# Side-chain changes in a minibinder against a putative ester cyclase

The target is a putative ester cyclase from Cognatishimia.

Target sequence: MSEKVKLLEQWFQRVWNEADLDAIDDYFSQDTKAGGLMPDMRLGPQDFKDFVPLILALLDDLHIELLNNTENEDWLQSLYKVTALSAATSAPIQVLGQVTVRVENGKIIEAYNCFDFMGFFEQLGQLPEQSIAICLTGGNLR

Starting binder sequence: SNARFARNLRAALEAVLATMSSPKDQAKLRELAEPMRRWGIKFLNHEREDLGEGPEADAALDDLGDQMVAGFAAPLVANAR

All structures and shifts in binding described here are computed predictions, not measurements.

## 1. What does P35H do in the binder's second helix?

Predicted affinity is much higher than for the starting design. Proline rests against the target's D50 and L54, whereas histidine lies against D50 and P53 and hydrogen bonds to D50 and the backbone of K49. These polar bonds probably explain the gain. Elsewhere, binder F72 meets target L54, and binder L32 leaves target P53. This mutant becomes the current lead.

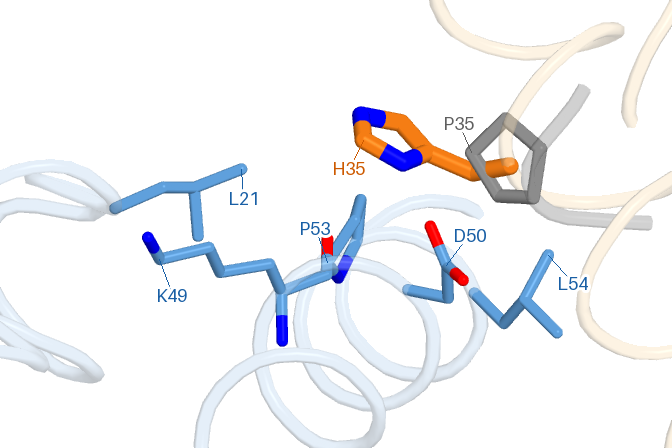
P35H near target K49, D50, P53 and L54, with the old side chain in gray, the new one in orange and target residues in blue. Each close-up shows one of several predicted models, with close polar atoms joined by dashes; a bond that most other predictions lack is treated as absent in the text.

## 2. How does the binder fare with W39F, one turn along?

Predicted affinity is about the same, so the current lead keeps tryptophan. W39 sits in a hydrophobic patch made of the target's M38, L43, F51 and L54. Phenylalanine reaches the same residues and also D50, although binder F72 loses touch with target L54. The smaller aromatic ring seems to cover this patch adequately.

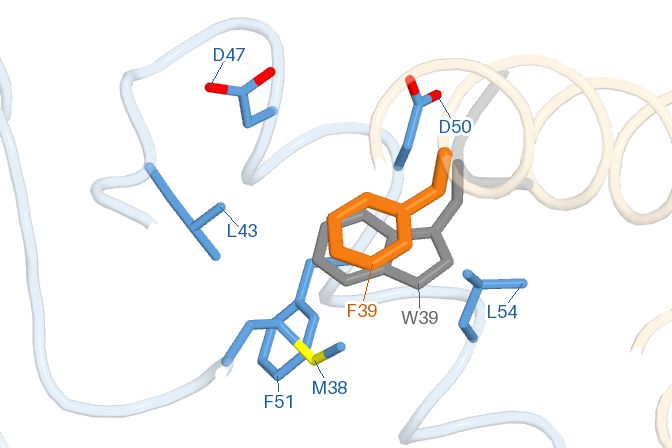
W39F with target M38, L43, D50, F51 and L54.

## 3. What happens with H35T in the binder?

This mutant has much lower predicted affinity than the current lead. Threonine touches target D50, P53 and L54 but makes neither of histidine's hydrogen bonds, perhaps because its hydroxyl cannot reach. Binder F72 also leaves target L54, and new contacts from binder P75 to target A57 and binder A78 to target A87 do not compensate.

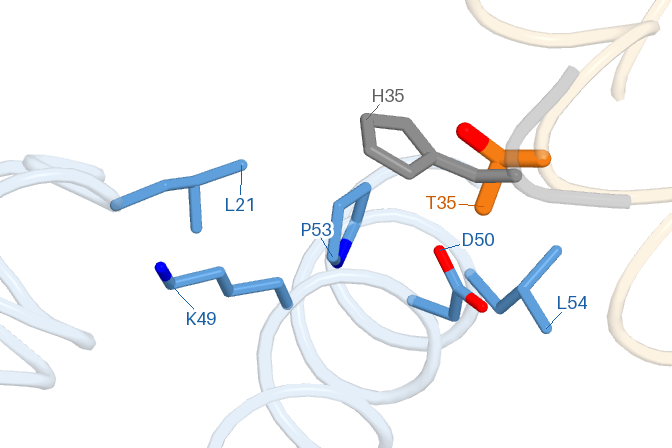
H35T beside target K49, D50, P53 and L54.

## 4. What about H35V at the same position?

The change leaves predicted affinity much lower. Valine, similar in shape to threonine, also lies against target D50, P53 and L54, and binder A78 again meets target A87. A hydrocarbon side chain cannot replace the hydrogen bonds to target K49 and D50, which is the likely cost.

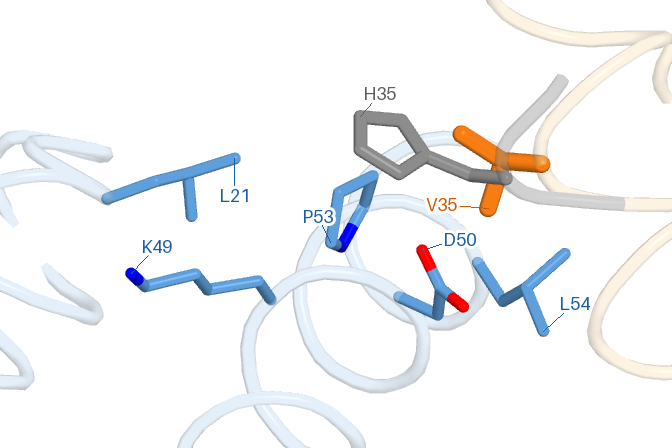
H35V beside target K49, D50, P53 and L54.

## 5. How does R38Y affect the binder's second helix?

Predicted affinity is lower. Arginine forms a salt bridge with target D50, while tyrosine touches target Q46, D47 and D50 and hydrogen bonds to D47. A neutral ring may be a poor substitute for a positive charge beside these acidic residues.

Other contacts shift too, so the salt bridge may not be the whole cause. Binder W39 gains target M41 and a bond to the D47 backbone, and target L54 now meets binder H35 instead of F72. Binder H35 and N79 lose their bonds to the target backbone at K49 and A57, respectively.

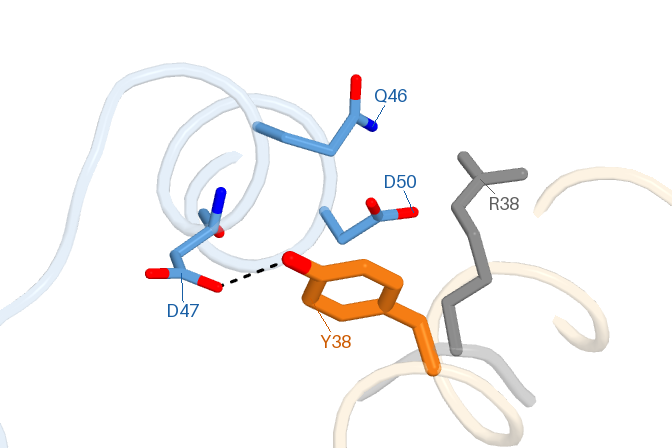
R38Y with target Q46, D47 and D50.

## 6. What follows from H35Y, an exchange of one binder ring for another?

Much lower predicted affinity follows. Tyrosine keeps histidine's contacts with target D50 and P53 but lacks its hydrogen bonds to D50 and the K49 backbone. This suggests that a ring alone is not enough, and that the placement of histidine's nitrogens matters.

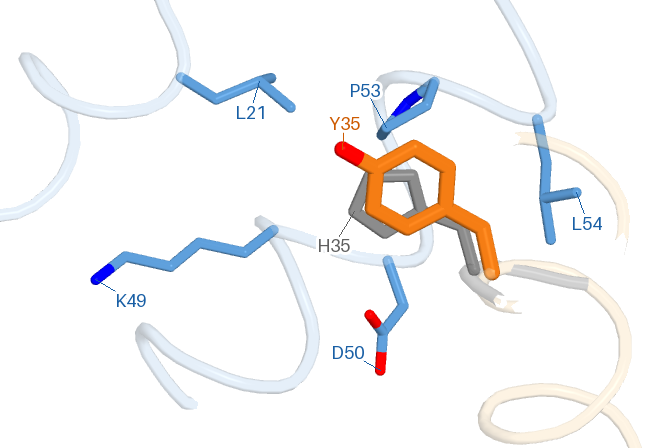
H35Y near target K49, D50, P53 and L54.

## 7. How does the binder respond to W39Y?

Its predicted affinity is lower than the current lead's. Tyrosine retains target M38, F51 and L54 but misses L43. Binder F72 also leaves target L54, though that happens without penalty in W39F. Since tyrosine differs from phenylalanine only by a hydroxyl, that polar group probably fits the hydrophobic patch poorly.

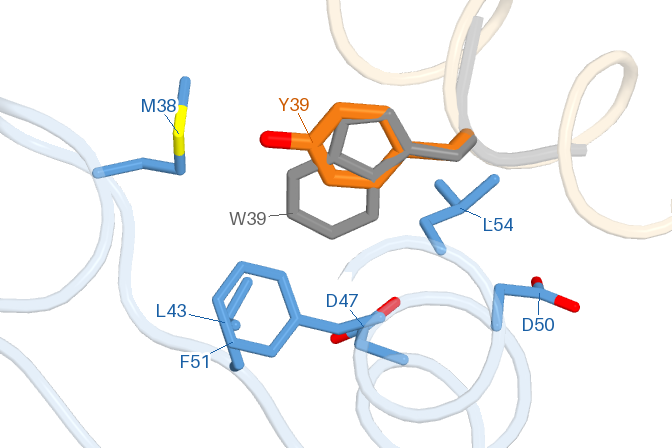
W39Y among target M38, L43, F51 and L54.

## 8. What does N79M do in the binder's third helix?

It lowers predicted affinity. Asparagine touches target A57 and hydrogen bonds to its backbone, while methionine finds no lasting contact with the target. The short amide appears to provide an anchor that a flexible, nonpolar side chain cannot.

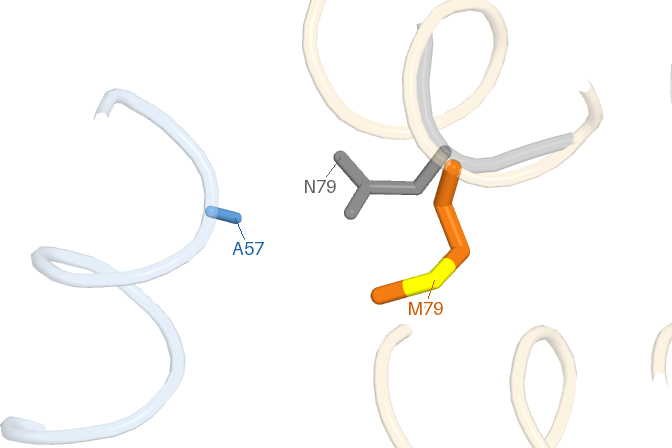
N79M with target A57.

## 9. What is the effect of H46N, late in the binder's second helix?

Predicted affinity comes out lower. Histidine lies along a target loop, touching D40 and M41 and hydrogen bonding to the backbone of P39. Asparagine keeps only the M41 contact. Although it can form hydrogen bonds, it may be too short to make this one.

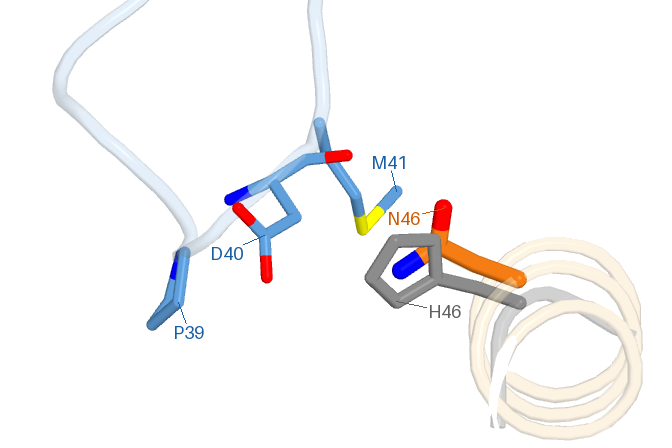
H46N beside target P39, D40 and M41.

## 10. Where does W39I leave the binder?

The mutant ends up with lower predicted affinity. Isoleucine touches target M38, D50, F51 and L54 but, like tyrosine, misses L43. Binder K42 picks up that target residue, and binder H35 replaces F72 against target L54. Hydrophobicity alone seems insufficient at position 39, where a broad ring can span more of the patch.

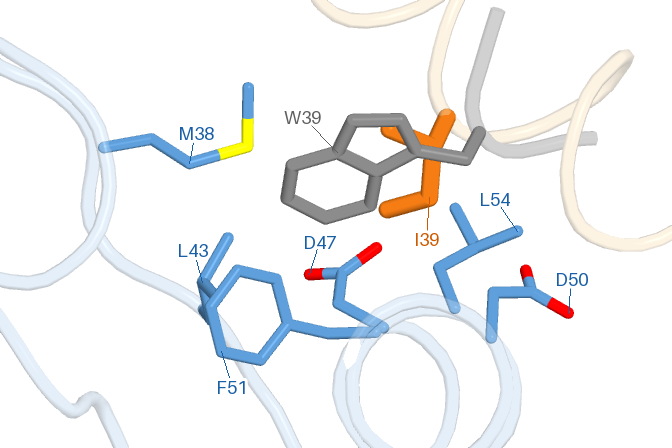
W39I with target M38, L43, D50, F51 and L54.

## 11. What comes of K42Y in the binder's second helix?

Predicted affinity is lower with tyrosine. Lysine touches target M41 and D47 and forms a salt bridge with D47. Tyrosine keeps both contacts and adds target L43, but it has no charge to pair. As at binder position 38, the salt bridge appears to be worth more than the added surface.

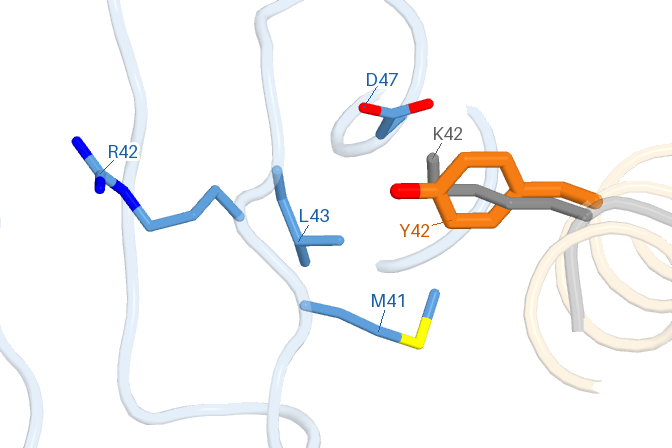
K42Y near target M41, L43 and D47.

## 12. How does P75V affect the binder's third helix?

Predicted affinity is higher, and this mutant becomes the current lead, carrying P35H and P75V. Proline rests on target L58, whereas valine only grazes target A57 and L58, so the contacts do not explain the gain. One possibility is that replacing proline, which lacks a backbone amide hydrogen, steadies the helix, provided the new side chain is small enough to fit.

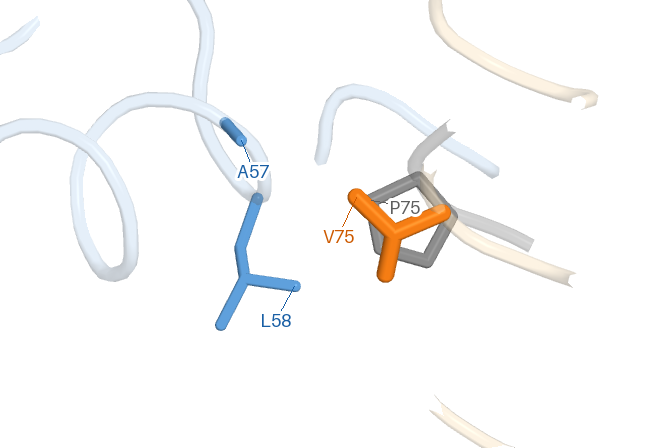
P75V with target A57 and L58.

## 13. What does W39F do in a binder that carries V75?

Predicted affinity is again essentially unchanged, and W39 stays in the current lead. Phenylalanine holds on to target L43, F51 and L54, gives up M38, and adds L37 and D50. In both backgrounds, a nonpolar ring that reaches target L43 does about as well as tryptophan.

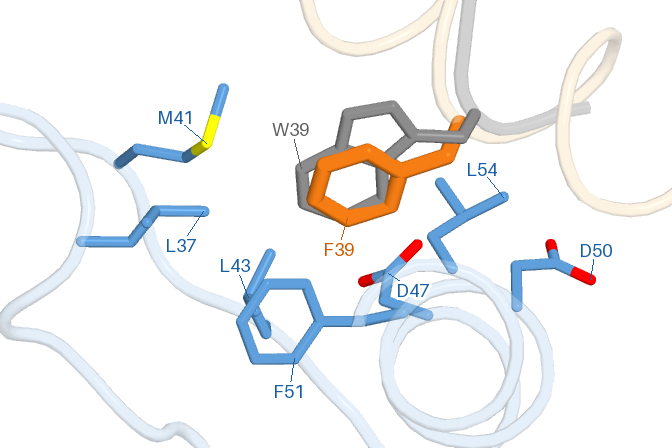
W39F among target L37, L43, D50, F51 and L54.

## 14. What about W39L at the same position?

Leucine gives much lower predicted affinity. It touches only target F51 and L54, losing both M38 and L43. Isoleucine and tyrosine, which keep target M38, cost less in the earlier background, so the size of the penalty plausibly reflects how much of the patch is left uncovered.

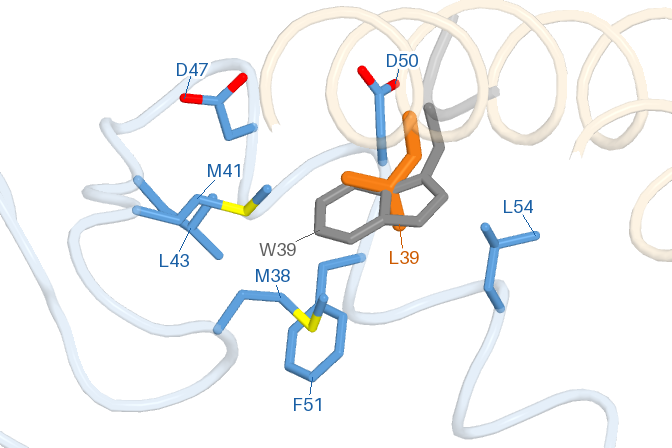
W39L with target M38, L43, F51 and L54.

## 15. How does the binder fare with H35D?

Predicted affinity is far lower than for the current lead. Aspartate touches target P53 but loses histidine's hydrogen bonds, and it places a negative charge close to target D50. Repulsion probably adds to the loss, although the neutral replacements show that a large drop does not require it.

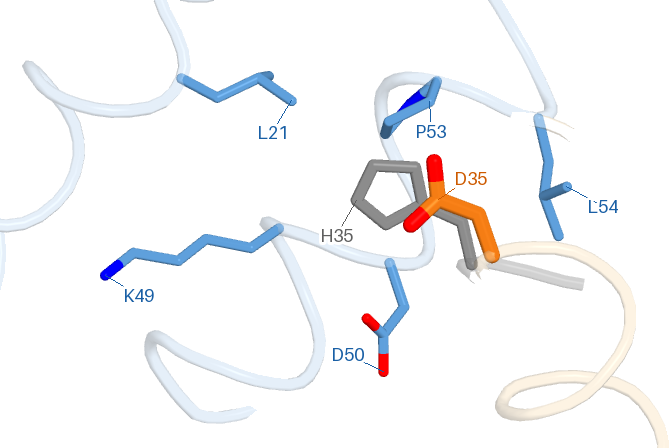
H35D near target K49, D50, P53 and L54.

## 16. And how does it fare with H35E?

Here too, predicted affinity is much lower. The modelled placement is too uncertain to say what glutamate touches. Loss of histidine's hydrogen bonds and repulsion from target D50 are reasonable guesses, but there are no reliable contacts to support them.

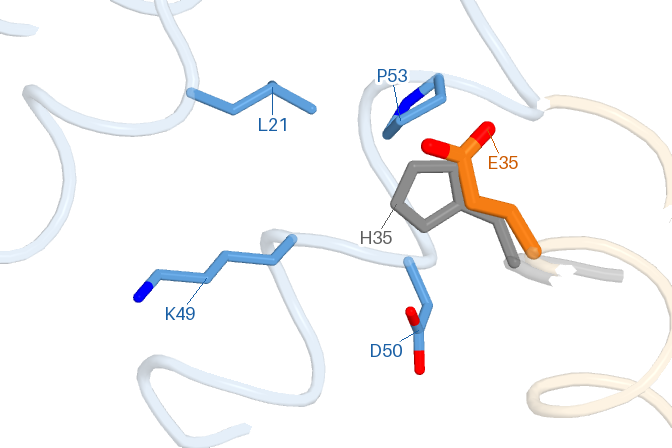
H35E with target L21, K49, D50 and P53.

## 17. What happens with A78V in the binder's third helix?

The mutant has higher predicted affinity and becomes the current lead, adding A78V to P35H and P75V. Alanine makes no consistent contact, while valine reaches A87 and A88 in a target loop. Its extra methyl groups probably close a gap against these small nonpolar residues. Binder V75 and N79 also settle against target A57, and binder W39 gains contact with target D50.

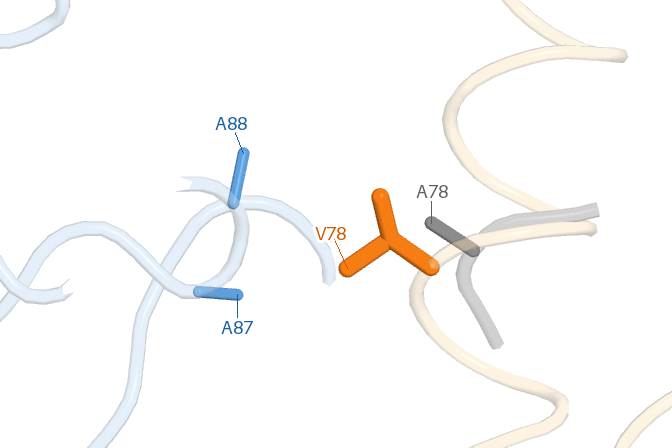
A78V beside target A87 and A88.

## 18. What is the effect of V75W in the same helix?

Predicted affinity is much lower. Valine sits against target A57, and tryptophan trades that contact for target L58. The trade alone does not explain so large a drop, since proline also touches L58. The bulky ring may keep the binder's third helix from seating well.

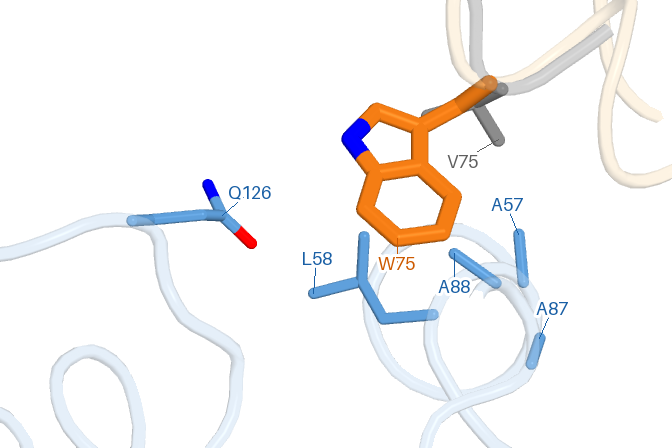
V75W near target A57, L58, A87, A88 and Q126.

## What does this target want from a binder?

The best design in the series is mutant 17, which combines P35H, P75V and A78V. Its predicted affinity is much higher than the starting design's, and its interface is modelled with confidence.

Final binder sequence: SNARFARNLRAALEAVLATMSSPKDQAKLRELAEHMRRWGIKFLNHEREDLGEGPEADAALDDLGDQMVAGFAAVLVVNAR

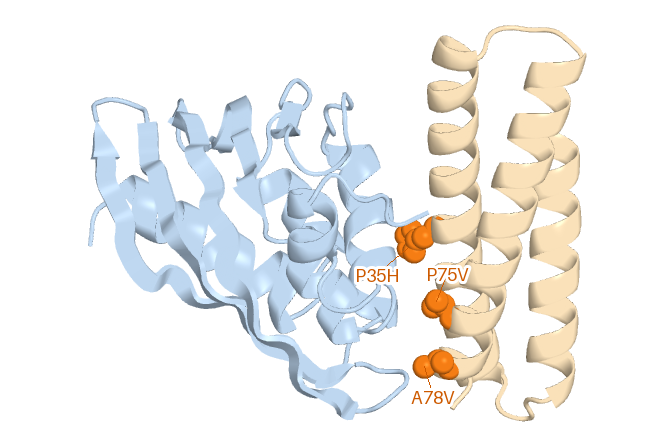
The final complex, with the target in pale blue, the binder in pale orange and the side chains that differ from the start as orange spheres.

On the binder's second helix, the predictions favor a nonpolar aromatic center flanked by well-placed polar groups. Position 39 needs tryptophan or phenylalanine to span the patch around target L43, F51 and L54. Histidine is preferred at 35, where it bonds to target D50 and the K49 backbone, and binder R38 and K42 supply positive partners for target D50 and D47. Histidine also outperforms asparagine at 46, beside target D40 and M41, although its bond to target P39 is absent from the final model.

On the third helix, the predictions favor compact valines at 75 and 78, facing target A57, A87 and A88, and asparagine at 79 to bond with the A57 backbone. Binder L32, M36, F43 and F72 add hydrophobic contacts, but no mutant tests them.

The changes to avoid, by these predictions, are those that remove the hydrogen bonds at binder positions 35 and 79, put an acid at 35, or exchange either salt bridge for tyrosine. Aliphatic or hydroxyl-bearing side chains at 39 and a bulky ring at 75 are also expected to weaken binding.